The target is a membrane protein from Micromonosporaceae, and the sequence shown may be one domain of it.

Target: MILLTFAIVQAGLFYFAQSIALGAATQGVSAGRGYQADAAAGQRRASNFLNSVGVGLDDPQVTVIRTATEIRVTVTGHAVSVLPGLTWTVTKTAHGPIERPTTP

Starting nanobody, numbered sequentially along the chain: EVQLVESGGGVVQPGGSLRLSCAASGFTISYKLLYWYRQAAGIERELIASITPEGDAVYVDSVKGRFTISRDNSENTMYLQMNSLRAEDTGLYYCATSRWRRGRIEPVWGQGTLVTVSS

Co-folded model of the target and the binder:
Amino acid sequence: MILLTFAIVQAGLFYFAQSIALGAATQGVSAGRGYQADAAAGQRRASNFLNSVGVGLDDPQVTVIRTATEIRVTVTGHAVSVLPGLTWTVTKTAHGPIERPTTP
Amino acid sequence: EVQLVESGGGVVQPGGSLRLSCAASGFTISYKLLYWYRQAAGIERELIASITPEGDAVYVDSVKGRFTISRDNSENTMYLQMNSLRAEDTGLYYCATSRWRRGRIEPVWGQGTLVTVSS
């Protein structure tokens, strides 16, 4: 029972961290997929999201790669651990197509 | 003191290969996203490759298939294997990471290593 409780709590903390990372990645895709947007726009939005949340995902990092056809945002960090000395790494990636221009 | 130091740059002929190294000190790379950036003369620094703590790599289109990023956590070092080099690959190559400091994400840059591709 006690071991199951620790496992449930740790799983919850891990999913919370994953949700934050995916949320930041999704925000980055939304900001960076615009025709006139760039990777920096995605980087700023994802970073601002992570800074504003401020908990649940430790040492967050963001990578944005924008190609001709898609944008890819990867967010990494660490979940809160109930066991000292253990590190629970979280990595989430979101993808989106680049918006096409509106022509007259 | 957190520090990244690049090495392995030099002069090569087109079609040649180079392997860049990025040694980290003051922190472990084991749990960090790591980056390679490139800066050609007269243009802004651009991201070319990134590698996750798990070892998954992503590349920009211009280098995909020619460059390979890797990490060796036991040596606390990241590598960039550059094959099929072209004249347009000439520039300063920087390794980078980021850290959480004072409530925000801050970049950490190396000093850069010069790669020249000329015939």

All structures and binding effects described here are computed estimates that await experimental confirmation.

The first step combines Y35->K in the binder's CDR1 with R104->H in CDR3. Y35 hydrogen-bonds to the backbone of target V62 and rests against target T63, while R104 only grazes target N51. Predicted affinity decreases, and the starting design remains the current lead. The variant cannot be placed reliably on the target. A flexible, charged lysine may be a poor substitute for the tyrosine ring, but the effects of the two mutations cannot be separated.

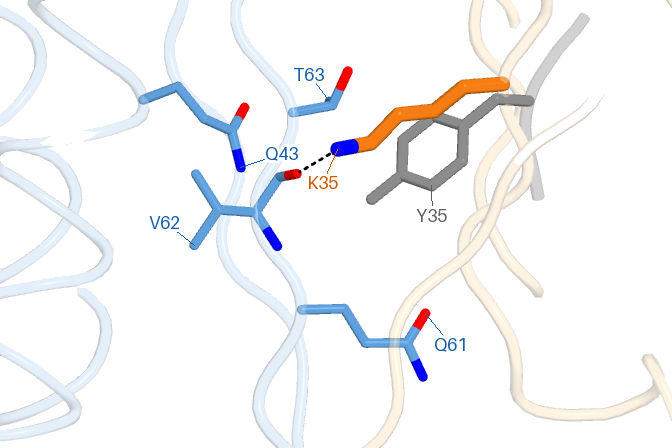
Y35->K beside target Q43, Q61, V62 and T63, with the old side chain gray, the new one orange and target residues blue. The close-ups each come from a single predicted structure, whose polar contacts are dashed; some don't hold up in repeat predictions, and the text doesn't count them.

The next step introduces K32->Y and L33->Y in CDR1. K32 forms a salt bridge with target D59 and touches target Q61. L33 makes a backbone hydrogen bond to target Q61 and lies among target Q61, T63 and T76. The pair is strongly disfavored by the calculation and is dropped. No dependable binding geometry emerges, perhaps because a charge pair is lost while two large rings crowd the target strand.

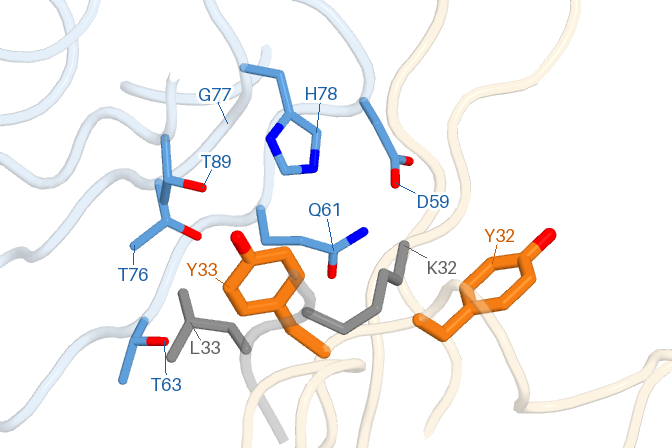
K32->Y and L33->Y near target D59, Q61, T63 and T76.

Y31->A in CDR1 is then paired with S50->Y in CDR2. Y31 leans on target H78 and T87, and S50 hydrogen-bonds to target T63. Predicted affinity increases, and both mutations enter the current lead. A31 still touches target H78, while Y50 spreads across target T63, I65 and T74 and hydrogen-bonds to the last of these. Elsewhere, binder Y35 moves its hydrogen bond from target V62 to T63, and binder W100 gains contact with target L50 and D59. The tyrosine's reach across the strands is a plausible source of the gain, although either mutation could contribute.

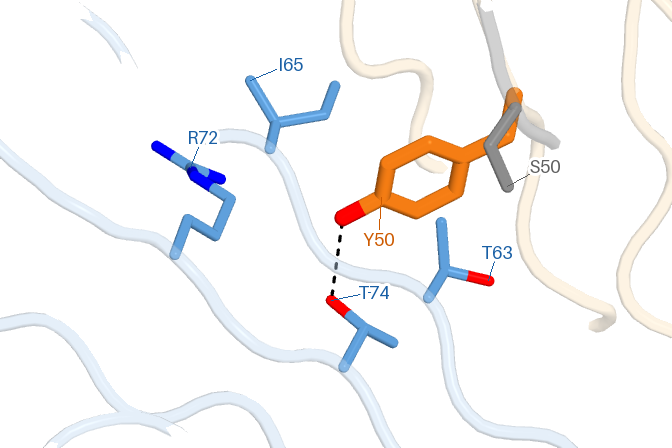
S50->Y beside target T63, I65, R72 and T74.

The following step makes L33->I and Y50->L. In the current lead, L33 contacts target Q61, T74 and T76, and Y50 covers target T63, I65 and T74. Predicted affinity decreases sharply, so neither mutation is kept. The modelled complex is too uncertain to read. Leucine lacks the tyrosine's ring and hydroxyl, and isoleucine branches closer to the backbone than leucine does, so either change might spoil the fit.

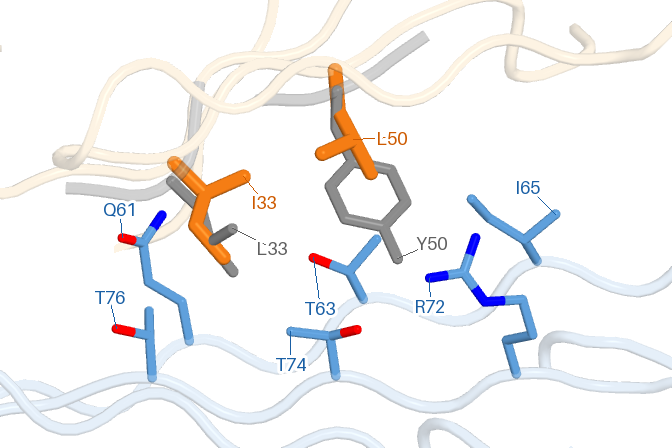
L33->I and Y50->L near target Q61, T63, I65, T74 and T76.

Y35->I comes next, together with T52->Y in CDR2. Y35 touches and hydrogen-bonds to target T63, and T52 sits against target T91. The combination is predicted to be neutral, and the current lead stands. I35 scarcely reaches target T63, while Y52 settles on target T74. Neighboring contacts rearrange, with binder A31 gaining a backbone hydrogen bond to target T76. Gains and losses may cancel, but the Y35 hydrogen bond appears dispensable in this setting.

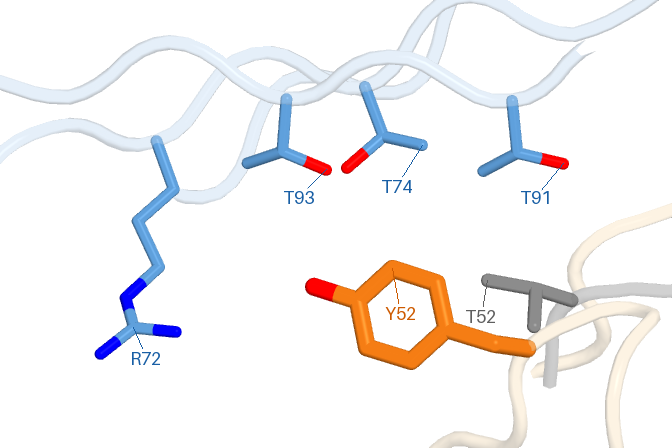
T52->Y beside target R72, T74, T91 and T93.

In CDR3, S98->F replaces a serine that hydrogen-bonds to target Q61. The mutation is predicted to be strongly deleterious and is discarded. The calculation finds no convincing placement for the binder. Phenylalanine cannot supply the side-chain hydrogen bond, and its ring is probably too large for the space.

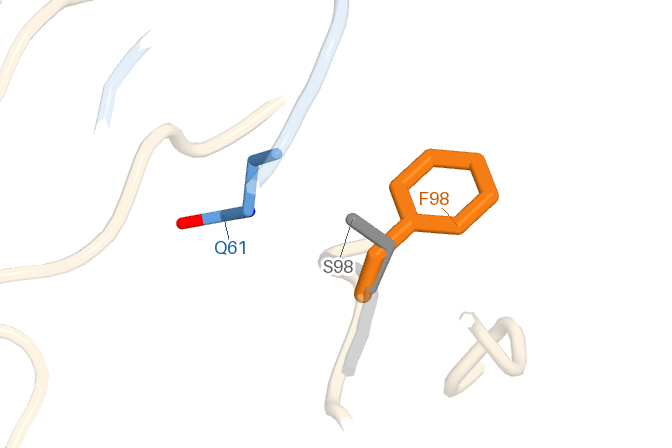
S98->F beside target Q61.

Y50->S restores the original serine while keeping A31, removing the ring that lies over target T63, I65 and T74. The calculation disfavors it, so Y50 stays. The serine only brushes target T63, and binder Y35 regains its bond to the backbone of target V62. This single mutation shows that Y50 contributes in its own right, probably by covering a surface that serine is too short to span.

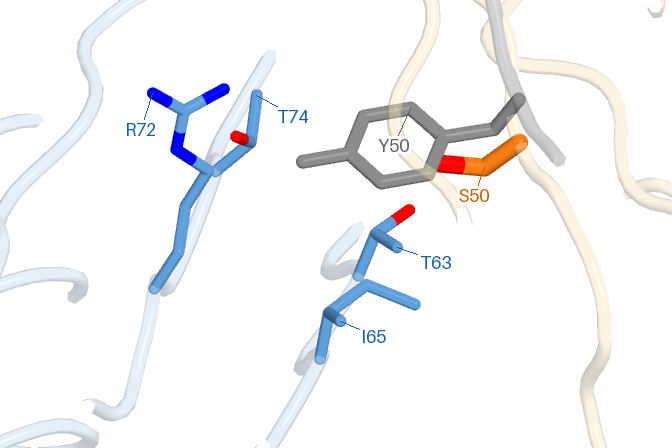
Y50->S near target T63, I65, R72 and T74.

E54->R reverses the charge of a CDR2 residue that hydrogen-bonds to target T91. Predicted affinity decreases, and glutamate is retained. Arginine makes no lasting contact with the target. A likely reason is that a carboxylate can accept a hydrogen bond from the threonine hydroxyl, whereas the arginine side chain can only donate.

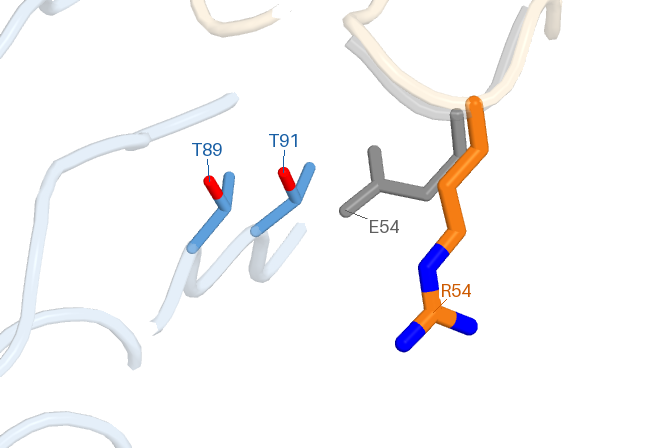
E54->R beside target T89 and T91.

The next step, I105->Y, alters a CDR3 residue that rests on target Q61 and V62. It is disfavored by the calculation and set aside. Tyrosine touches the same two residues, but binder S98 loses its hydrogen bond to target Q61. The larger ring seems to disturb a neighboring interaction without adding one of its own.

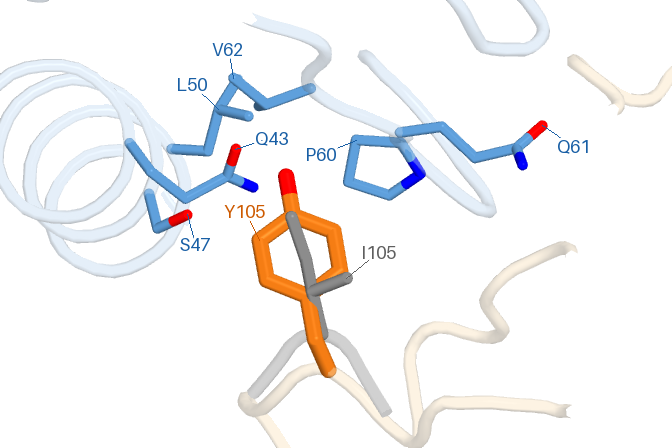
I105->Y near target Q43, P60, Q61 and V62.

L33->K changes the leucine that contacts target Q61, T74 and T76 and bonds to the first through its backbone. A large decrease in predicted affinity follows, and L33 is kept. No trustworthy complex is obtained. Partly burying a charge may be costly here, and the two earlier pairs that replaced L33 are also consistent with a close fit around leucine.

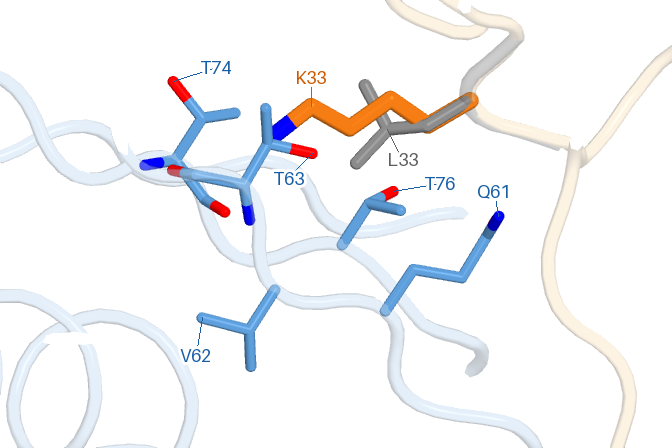
L33->K, laid onto the earlier design's pose, among target Q61, T63, T74 and T76.

T52->Q lengthens the side chain that sits against target T91. Predicted affinity is essentially unchanged, as is the current lead. Glutamine skims target T74, T91 and T93, which suggests that its extra polar reach finds no firm partner.

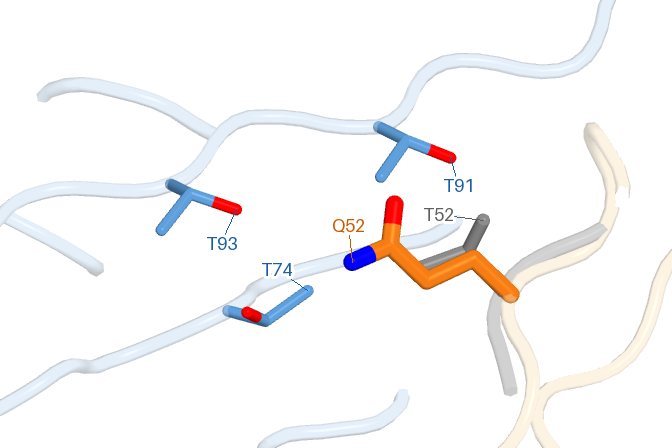
T52->Q beside target T74, T91 and T93.

E54->D shortens the acidic side chain that hydrogen-bonds to target T91. The mutation is predicted to be neutral and is not adopted. Aspartate makes only marginal contact with that threonine. Because the hydrogen bond disappears at no evident cost, the negative charge may matter more than the bond itself, which would also fit the arginine result.

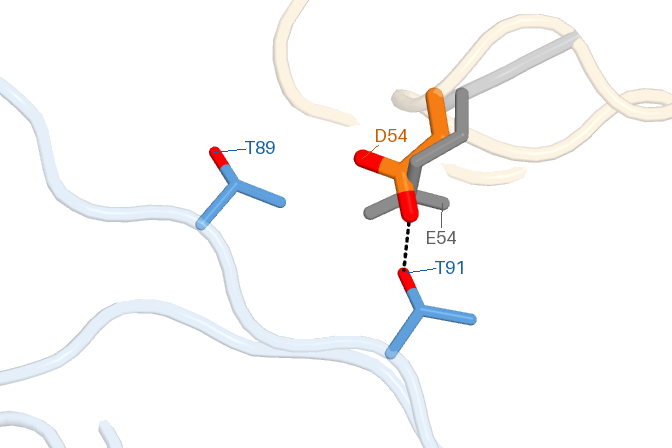
E54->D near target T89 and T91.

S98->G removes the side chain that hydrogen-bonds to target Q61. This is predicted to be deleterious, and serine remains. Glycine lies only loosely against target D59 and Q61, and binder K32 also loses its contact with target Q61. The missing hydroxyl and a more flexible loop could both be responsible.

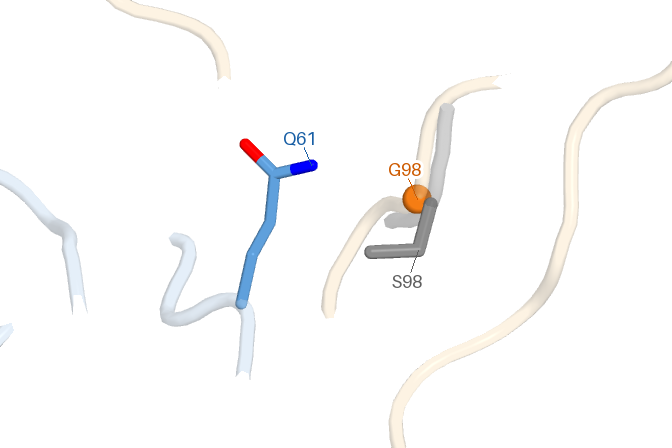
S98->G beside target Q61.

T52->I exchanges the threonine next to target T91 for a nonpolar residue with similar branching. The calculation favors it, and I52 joins the current lead. Isoleucine touches the same target residue, while binder Y50 loses its packing against target T74 but keeps the hydrogen bond. These contacts do not explain the gain. One possibility is that isoleucine suits the methyl group of target T91 better than the more polar threonine, glutamine or tyrosine does.

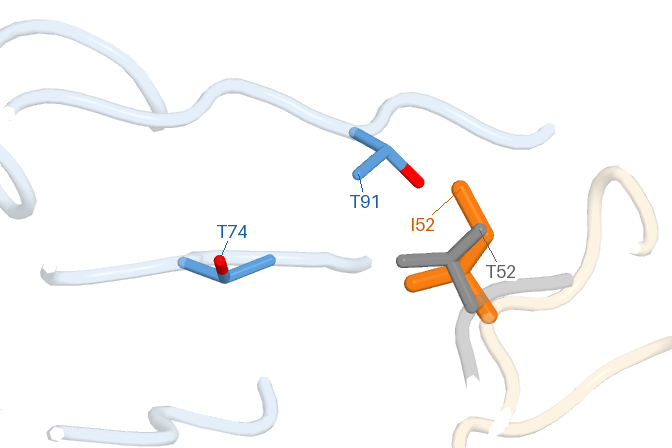
T52->I near target T74 and T91.

S98->T adds a methyl group to the serine bonded to target Q61. The calculation shows no clear preference, so the current lead keeps S98. Threonine makes the same hydrogen bond. Taken with the glycine and phenylalanine results, this points to a need for a small side chain bearing a hydroxyl.

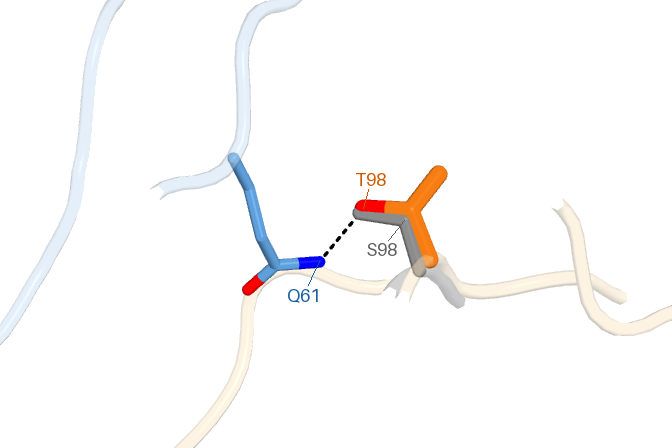
S98->T beside target Q61.

E54->N puts an uncharged amide in place of the carboxylate bonded to target T91. Predicted affinity decreases, and the mutation is dropped. Asparagine has no persistent contact with the target, although binder Y50 again lies against target T74. The contrast with the similarly sized aspartate supports a preference for negative charge, though no charged partner appears among this position's contacts.

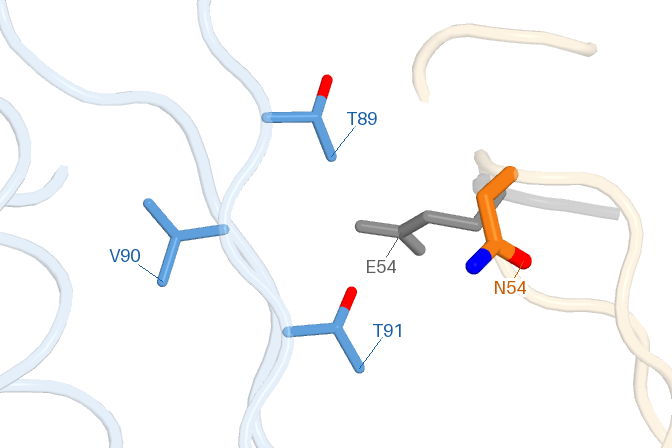
E54->N near target T89, V90 and T91.

A31->Y and Y50->S together restore two starting residues with I52 in place. A31 makes a backbone hydrogen bond to target H78, while Y50 lies on target T63 and I65 and bonds to target T74. The pair is predicted to be strongly deleterious, and the current lead holds. The binder's position becomes uncertain. The penalty exceeds that of Y50->S alone, hinting that A31 also helps, but the two comparisons differ at position 52 as well.

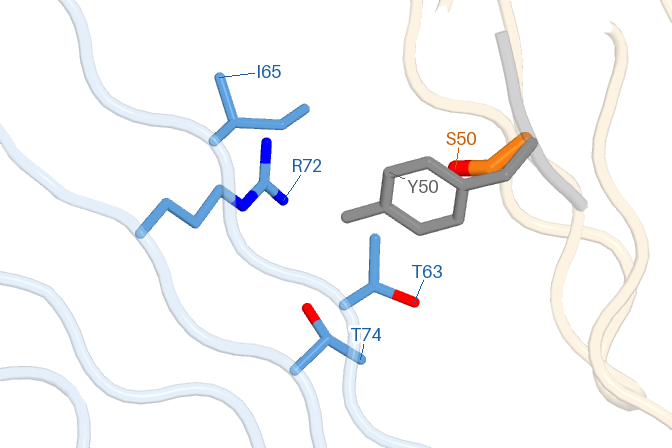
Y50->S, laid onto the earlier design's pose, beside target T63, I65, R72 and T74.

I105->N places a small amide where isoleucine rests on target Q61 and V62. Predicted affinity increases, and this variant becomes the current lead. N105 hydrogen-bonds to target Q43 and to the backbone of target P60 and V62, while still touching target Q61. Nearby, binder G103 gains a backbone hydrogen bond to target N51, and binder W100 trades contact with target N51 for S47. An amide can both donate and accept hydrogen bonds, so it probably satisfies exposed backbone groups that neither isoleucine nor tyrosine engages.

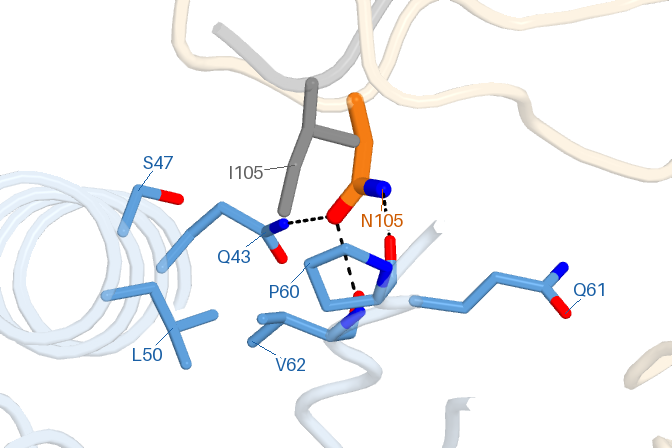
I105->N near target Q43, P60, Q61 and V62.

The best design overall carries Y31->A, S50->Y, T52->I and I105->N. It is strongly favored over the starting nanobody by the calculation, and its interface is modelled with confidence.

Final design: EVQLVESGGGVVQPGGSLRLSCAASGFTISAKLLYWYRQAAGIERELIAYIIPEGDAVYVDSVKGRFTISRDNSENTMYLQMNSLRAEDTGLYYCATSRWRRGRNEPVWGQGTLVTVSS

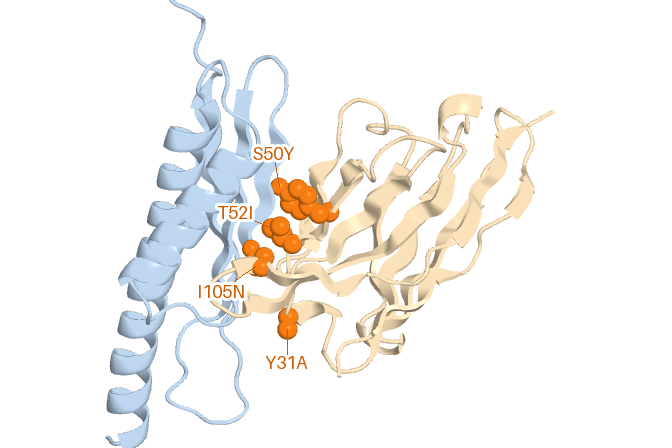
The whole final complex, with the target pale blue, the binder pale orange and side chains that differ from the start as orange spheres.

For this target, the predictions favor a binder that meets the stretch from target D59 to V62 with well-placed polar groups. Binder K32 supplies a salt bridge, serine or threonine at 98 bonds to target Q61 alongside binder T97, and asparagine at 105 engages the target backbone. Binder L33 and W100 add backbone hydrogen bonds and nonpolar contact. Across the neighboring threonine-rich strands, the preferred binder residues are tyrosine at 50, isoleucine at 52 and an acidic residue at 54, with alanine at 31 a possible further help.

The calculation disfavors lysine at binder position 33, serine at 50, arginine or asparagine at 54, phenylalanine or glycine at 98, and tyrosine at 105. Tyrosine at 32, tyrosine or isoleucine at 33, lysine at 35, leucine at 50 and histidine at 104 also warrant caution, although the evidence against them comes only from paired mutations.